# Substitutions in a minibinder against competence damage-inducible protein A

The starting design is a 64-residue minibinder modelled against competence damage-inducible protein A from Candidatus Mesenet, or possibly one domain of that protein.

Target sequence: MLDQDILNKALACYKKIKESNFKIAIAESCSGGLLSFLFTTAAGASTILDCAFVTYSNDSKSKILGVQEETLRNYGAVSKEVANEMACGALLRSNANIAVAITGIAGPGGGSSCKPVGLVYISCMLSKVNIDCKEYHFNYDDRNKIQVAAADAALDFILDRVENA

Starting design: MSEFFKGLDASKMSPEEIKKAKKQFIAYAKENGESPLTAMQALLNKGELTEEEAEKLQEVYHAQ

A model of the two together, with the target as the first chain:
């Protein structure tokens, strides 16, 4: 169950994006659509949320968002490089002027010594050339807690980028 | 750095021209030890691409 703190944060993101006359596109993988859902909890979300892509498989990242197959091969789906290409793909394929992408390892499987469970990359683009990506390490024993933490971190990142734009 | 990456416009390029440009930029990034989007950002930050040129290159890189 989503708590009131994350719902309030989603509302704050909505208000700031609306104040800036921005529209946002969202690309999700491990978060499963949760970030997109959180934006829809704000009344009037249609004024700022353009679209969302849930590109869960590597093939869908390539076919739907234009993530290069070489990038997936060289860096893996859970990487700064793929997160950035997911965000750029979402921006180019939408009417948004902000895009955010999430890719990571929610677990309980899928981790390794190099890329452990809880590793998440979040990329945020304010324009076709203004991109930033953050690496997160969520140390939870529950897949759903990692998914929520990723969406929560994405809301914080979006707020920071829009406030400092 | 190649002037080739400064004049790109996906709306005026054939599919083959786009494919060639993508391959050339990927090769350029690899030669510099960077991923393509990181290389693009580095060129912008060094002033070797304008924002408009970087946007055009980004559009070509993600074109179908």
């Amino acid at each position: 169950m989503l708590d009131q703190d994350i719902l309030n944060k989603a509302l704050a993101c909505y208000k700031k994006i609306k104040e800036s006359n921005f529209k946002i596109a969202i690309a999700e993988s491990c978060s499963g659509g949760l970030l997109s859902f959180l934006f829809t909890t704000a009344a009037g979300a249609s004024t700022i949320l353009d679209c969302a892509f849930v590109t869960y498989s590597n093939d869908s990242k390539s076919k739907i968002l234009g993530v290069q197959e070489e990038t997936l091969r060289n860096y893996g789906a859970v990487s700064k490089e793929v997160a950035n290409e997911m965000a750029c793909g979402a921006l180019l394929r939408s009417n948004a002027n902000i895009a955010v992408a999430i890719t990571g390892i929610a677990g309980p499987g899928g981790g390794s010594s190099c890329k452990p469970v809880g590793l998440v990359y979040i990329s945020c683009m304010l324009s076709k050339v203004n991109i930033d990506c953050k690496e997160y390490h969520f140390n939870y024993d529950d897949r759903n807690k990692i998914q929520v933490a990723a969406a929560d971190a994405a809301l914080d990142f979006i707020l920071d980028r829009v406030e400092n734009a | 750095m190649s002037e080739f990456f400064k004049g790109l416009d996906a709306s005026k390029m054939s599919p083959e021209e786009i494919k060639k440009a993508k391959k050339q930029f990927i090769a350029y990034a690899k030669e510099n030890g960077e991923s393509p989007l990181t290389a693009m950002q580095a060129l912008l930050n060094k002033g070797e691409l304008t924002e408009e040129e970087a946007e055009k290159l980004q559009e070509v890189y993600h074109a179908q």

The binder's third helix supplies most of the interface, running from the target's Lys128–Val129 loop, past helical Glu85, Cys88 and Leu92, to Gln68. Its second helix and the preceding loop add contacts. All structures and binding effects here are computed, and none comes from experiment.

## L44M

Leu44, in the binder's second helix, packs against target Val129. With methionine here, predicted binding is weaker, and the complex cannot be modelled with confidence. Both side chains are hydrophobic, so leucine's branched shape may matter, although the contacts do not establish this.

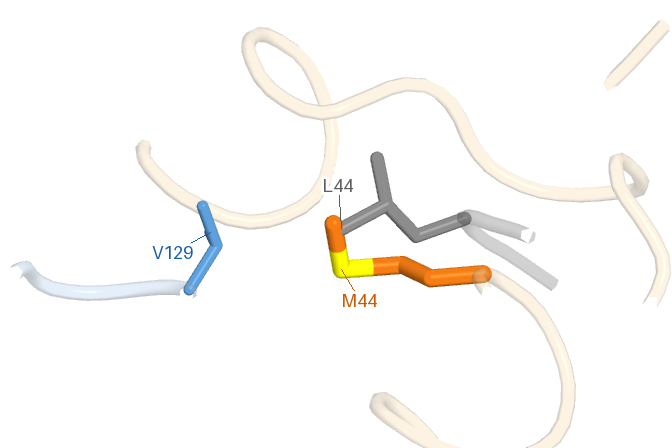
L44M beside target Val129, with the old side chain gray, the new one orange and target residues blue. Throughout, dashed lines are the polar contacts of just the one model drawn; the description keeps to bonds found in a majority of the models.

## E59P/H62Y

In the binder's third helix, Glu59 forms a salt bridge with target Lys128. His62 lies against target Glu85, Cys88 and Leu92, with hydrogen bonds to the Glu85 backbone and, through its own backbone, to Arg93. The pair is predicted to be harmful, and no reliable pose emerges. Proline could distort the helix and tyrosine could crowd the site, but their effects cannot be separated.

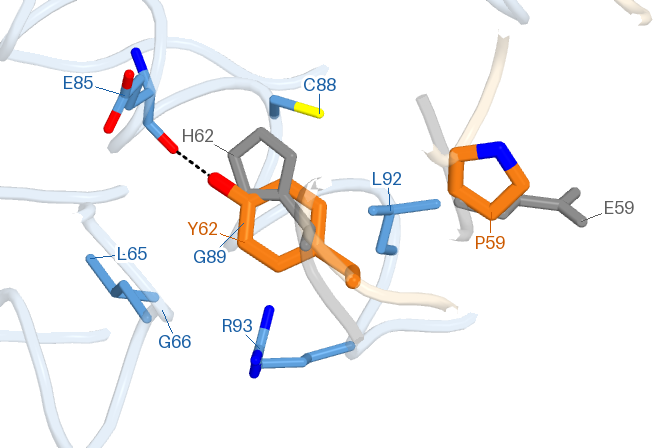
E59P/H62Y near target Glu85, Cys88, Leu92 and Arg93.

## S35R

Ser35, in the loop before the binder's second helix, rests against target Tyr75 and Glu81. Arginine weakens predicted binding and leaves the binder's placement uncertain. Although target glutamates nearby could complement its charge, the long side chain may not fit where serine does.

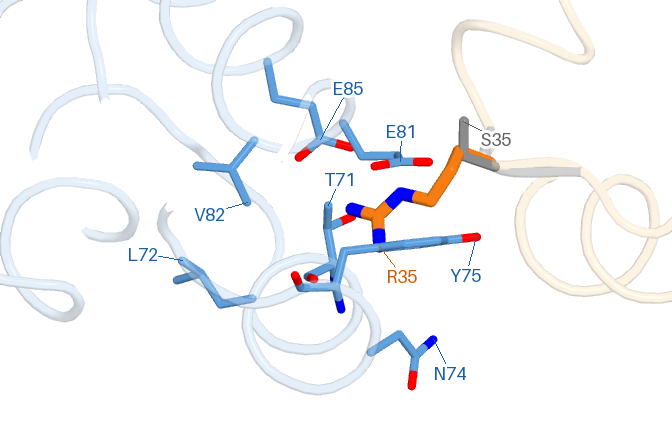
S35R, laid onto the earlier design's pose, near target Tyr75, Glu81 and Glu85.

## Q58M

Gln58, in the binder's third helix, touches target Cys88 and hydrogen-bonds to the backbone of target Lys128. Predicted binding is much stronger with methionine, and this variant becomes the running best. Met58 keeps the Cys88 contact without the hydrogen bond, while binder Met40 now meets target Val129. The patch around target Cys88, Leu92 and Met125 is nonpolar and probably suits a thioether better than an amide, which must shed water to enter.

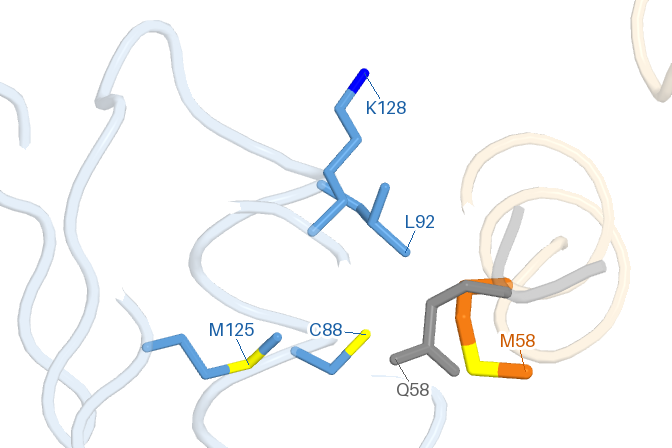
Q58M among target Cys88, Leu92, Met125 and Lys128.

## L37K

In the running best, Leu37 of the binder's second helix contacts target Asn84, Glu85 and Ile131. Lysine is predicted to be very harmful, and the model finds no dependable binding arrangement. Partly burying a charge probably costs more than any attraction to target Glu85 returns.

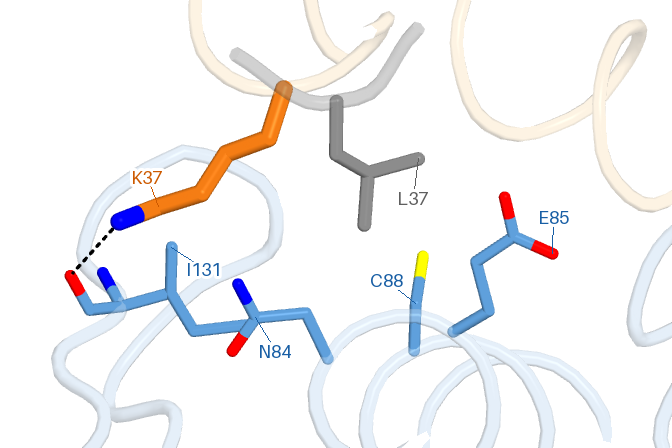
L37K near target Asn84, Glu85, Cys88 and Ile131.

## Q64E

The binder's C-terminal Gln64 hydrogen-bonds to the backbone of target Lys63 and leans on target Arg93. Predicted binding is weaker with glutamate, which only grazes Lys63. A likely reason is that a carboxylate, unlike glutamine's amide, cannot donate a hydrogen bond to a backbone carbonyl.

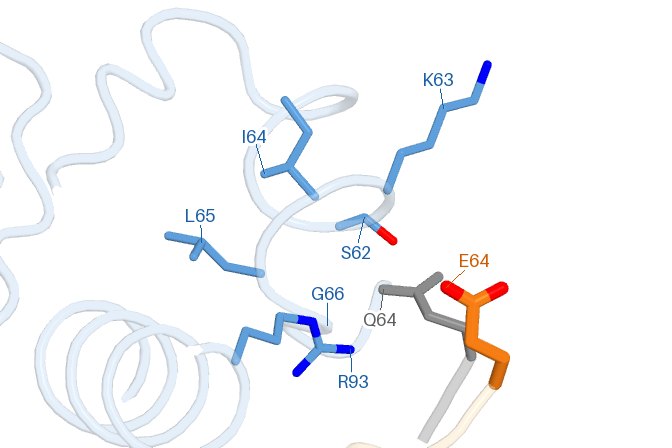
Q64E near target Ser62, Lys63 and Arg93.

## E59F

Binder Glu59 still pairs with target Lys128. Phenylalanine in its place is predicted to be helpful and is carried forward. The ring gives up the salt bridge and settles on target Leu92. Binder Leu37 also reaches target Cys88, and binder Gln64 gains a hydrogen bond to the backbone of target Ser62. In this background, added nonpolar contact may outweigh the ion pair.

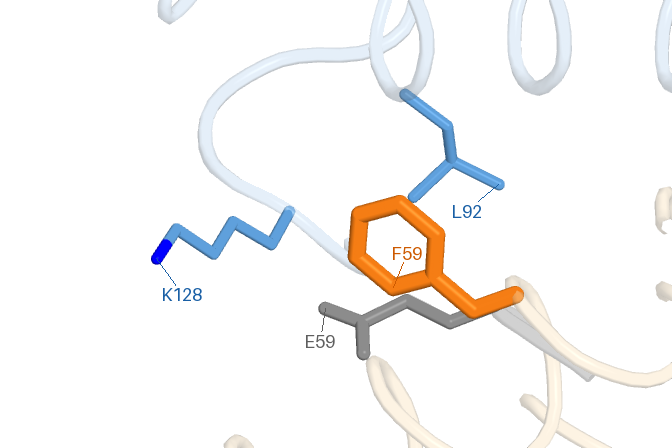
E59F between target Leu92 and Lys128.

## L37A/M58K

Binder Leu37 now touches target Asn84, Glu85, Cys88 and Ile131, and binder Met58 also contacts Cys88. Replacing both makes predicted binding much weaker, with no trustworthy pose. Alanine removes nonpolar bulk and lysine brings charge to a hydrophobic patch, so either could be responsible.

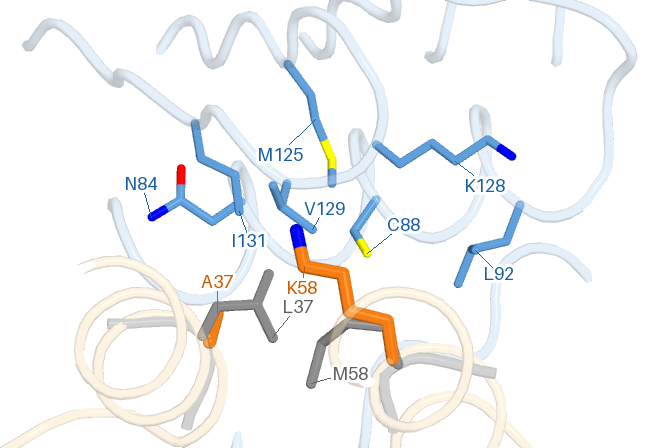
L37A/M58K, laid onto the earlier design's pose, near target Asn84, Cys88, Met125 and Ile131.

## E55Q/H62S

Glu55, in the binder's third helix, packs against target Lys128 and forms a salt bridge with it. Binder His62 covers target Gly66, Cys88, Gly89 and Leu92, and hydrogen-bonds to Glu85 and Arg93. Together the substitutions are predicted to be very harmful. Gln55 bonds to the backbone of target Ser127 instead, and binder Ser62 is left with hydrogen bonds to target Arg93. Binder Met58 gains contacts with target Leu92 and Met125, but these apparently cannot offset the lost ion pair, the lost packing, or both.

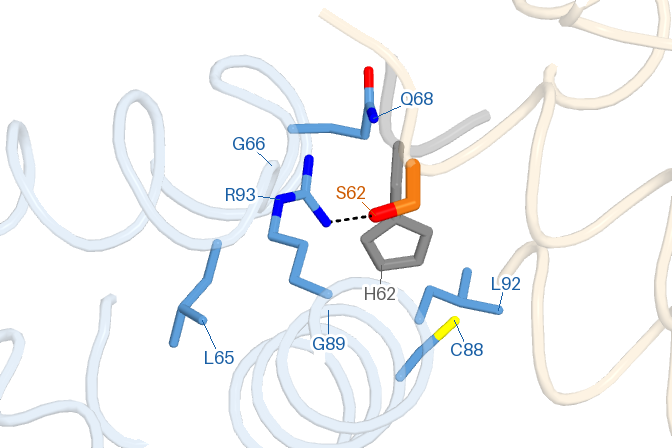
H62S, from the E55Q/H62S variant, near target Gly66, Cys88, Leu92 and Arg93.

## H62M

Here binder His62, with the same contacts, changes alone. Methionine gives stronger predicted binding and joins the running best. It packs on target Gly66, Glu85, Cys88 and Leu92, retaining the backbone hydrogen bond to Arg93 but not the bond to Glu85. Binder Met58 extends to target Leu92 and Met125, and binder Gln64 meets target Gly66. A flexible, nonpolar side chain probably follows this surface better than a rigid, polar ring.

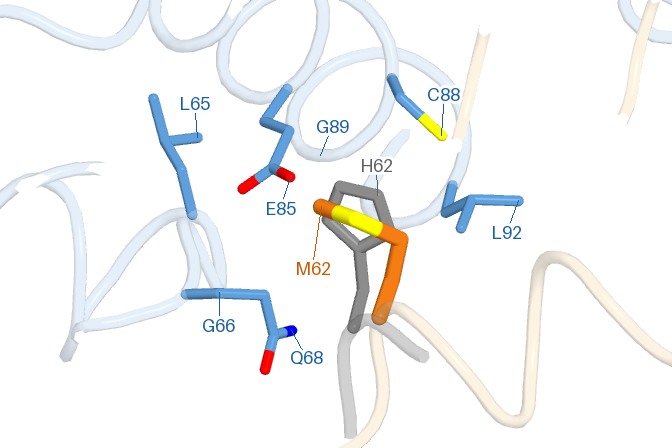
H62M among target Gly66, Glu85, Cys88 and Leu92.

## T38D

Thr38, in the binder's second helix, makes only glancing contact with target Lys80 and Asn84. Aspartate is predicted to be harmless but no real improvement, so the running best stands. Asp38 forms a salt bridge with target Lys80 while approaching the like charge of target Glu81. Binder Leu37 loses target Cys88 and Ile131, and binder Gln41 loses a hydrogen bond to the target Val129 backbone. These effects plausibly cancel.

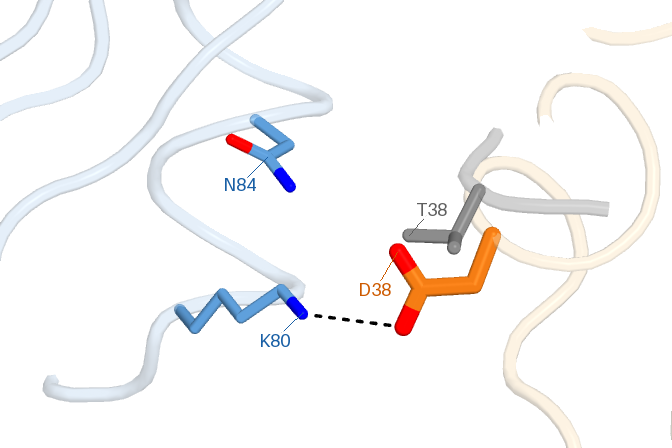
T38D beside target Lys80 and Asn84.

## A54V/F59E

Ala54, in the binder's third helix, scarcely reaches target Val129, while binder Phe59 rests on target Leu92. With valine and the original glutamate, predicted binding is stronger, and both are carried forward. Val54 packs against target Val129, and Glu59 restores the salt bridge to target Lys128. Binder Glu51 and Met58 gain contacts with this target loop, although binder Leu37 loses target Cys88 and Ile131, and binder Gln41 loses a hydrogen bond to the Ile131 backbone. A closer fit to the loop may explain the gain, but neither substitution can be credited alone.

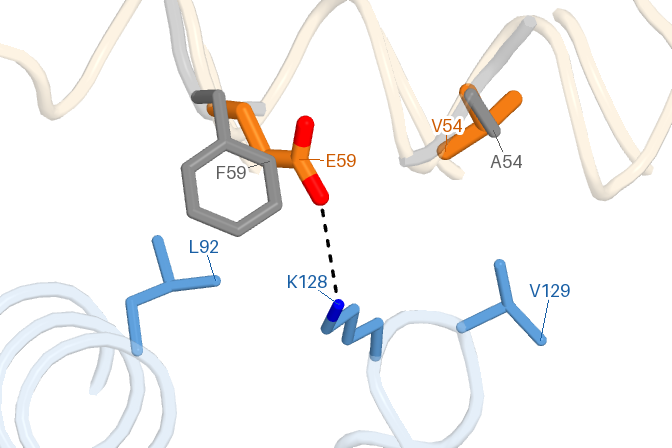
A54V/F59E near target Leu92, Lys128 and Val129.

## E59W

The restored binder Glu59 is paired with target Lys128. Changing it to tryptophan weakens predicted binding. Trp59 lies on target Leu92, binder Leu37 regains target Cys88 and Ile131, and binder Lys22 hydrogen-bonds to target Gln68. Phenylalanine made a similar exchange with the opposite result, so the contacts offer no explanation. Ring size or the intervening substitutions at binder positions 54 and 62 may matter.

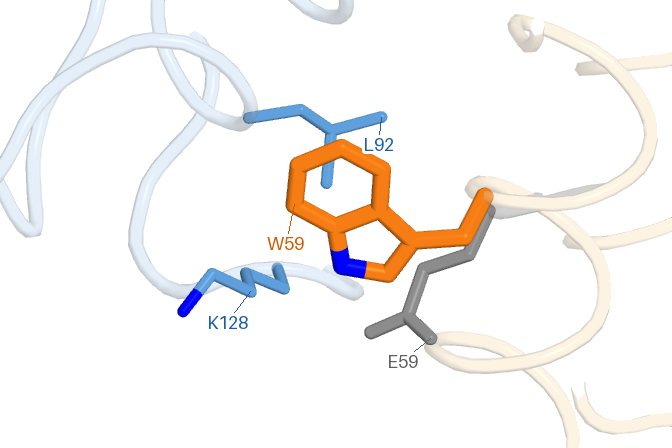
E59W between target Leu92 and Lys128.

## L37A/M58R

Binder Leu37 contacts target Asn84 and Glu85, and binder Met58 contacts target Cys88, Met125 and Lys128. Predicted binding is far weaker for this pair. Ala37 touches only target Asn84. Arg58 still reaches target Cys88 and Met125 and hydrogen-bonds to the Lys128 backbone, but probably pays for placing a charge on nonpolar surface. Because both variants with a charge at position 58 also carry L37A, the causes remain entangled.

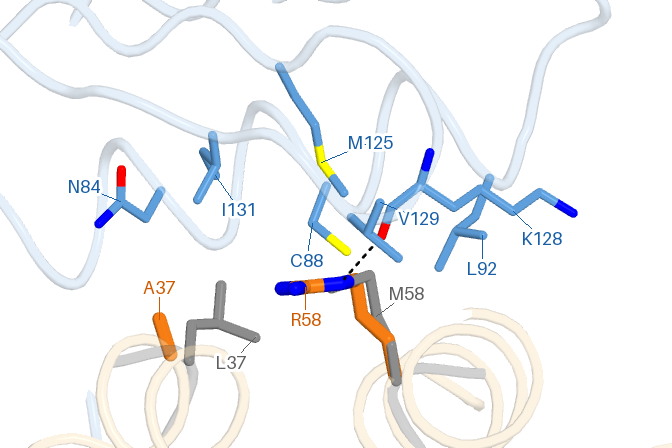
L37A/M58R near target Asn84, Cys88, Met125 and Lys128.

## Y61H

Tyr61, late in the binder's third helix, packs on target Gln68 and Glu85. It hydrogen-bonds to target Thr71 and Glu85 and, through its backbone, to Gln68. Histidine is predicted to be harmful. It keeps the Gln68 contacts and the bond to Glu85, but loses the Thr71 bond and the packing on Glu85, probably because it is shorter.

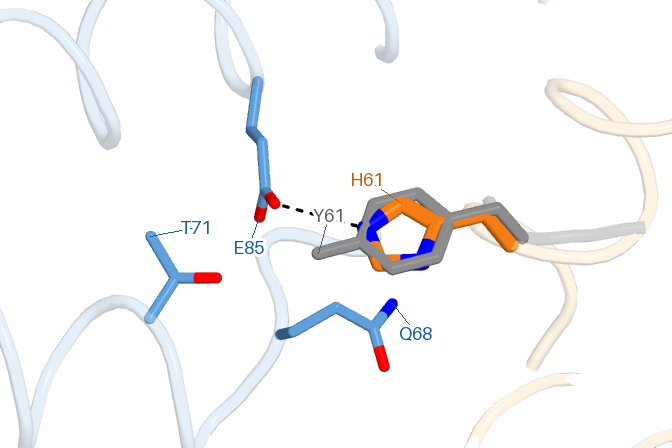
Y61H beside target Gln68, Thr71 and Glu85.

## M62K

Binder Met62 lies across target Gly66, Glu85, Cys88 and Leu92, with its backbone bonded to Arg93. Lysine makes predicted binding much weaker, and the binder can no longer be placed confidently. The two side chains have similar reach, which suggests that this largely nonpolar site tolerates a positive charge poorly.

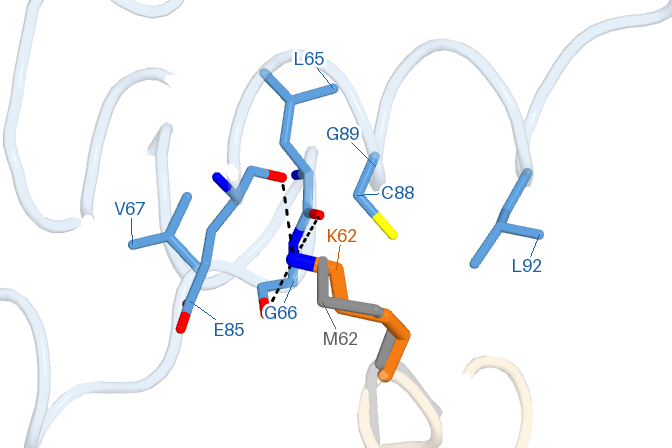
M62K among target Gly66, Glu85, Cys88 and Leu92.

## The resulting design and the target's preferences

The best design overall is A54V/Q58M/H62M, with position 59 back at glutamate. Its interface is modelled with confidence, and its predicted binding is much stronger than that of the starting design.

Final design: MSEFFKGLDASKMSPEEIKKAKKQFIAYAKENGESPLTAMQALLNKGELTEEEVEKLMEVYMAQ

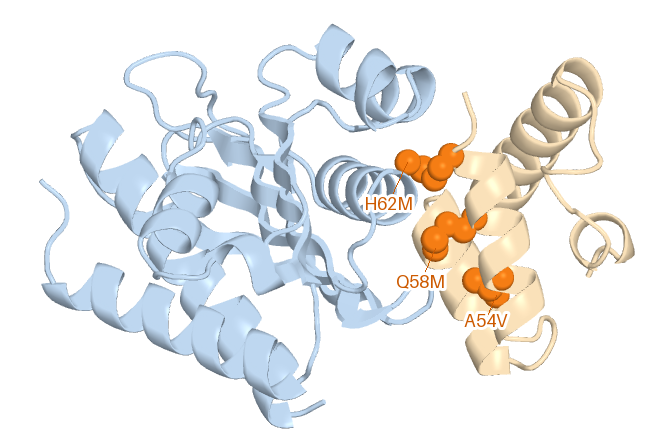
The whole final complex, with the target pale blue, the binder pale orange and side chains that differ from the start shown as orange spheres.

The predictions favor flexible, nonpolar side chains over the target's Cys88, Leu92 and Met125 patch, with methionine at binder positions 58 and 62 giving the clearest gains. They also favor leucine at binder position 37 against target Asn84 and Glu85, and leucine at 44 against target Val129. Valine at binder position 54 adds to that contact, though it was tested only in a pair.

Around this core, the predictions favor binder Tyr61 and Gln64 for their hydrogen bonds and a small residue such as serine at 35. Binder Glu55 and Glu59 remain beside target Lys128, although the preference at 59 may depend on neighboring residues. The main things to avoid are positive charge at binder positions 35, 37 and 62, and probably 58, and a carboxylate side chain at 64. A nearby opposite charge on the target is not enough to make a charged substitution helpful in these predictions.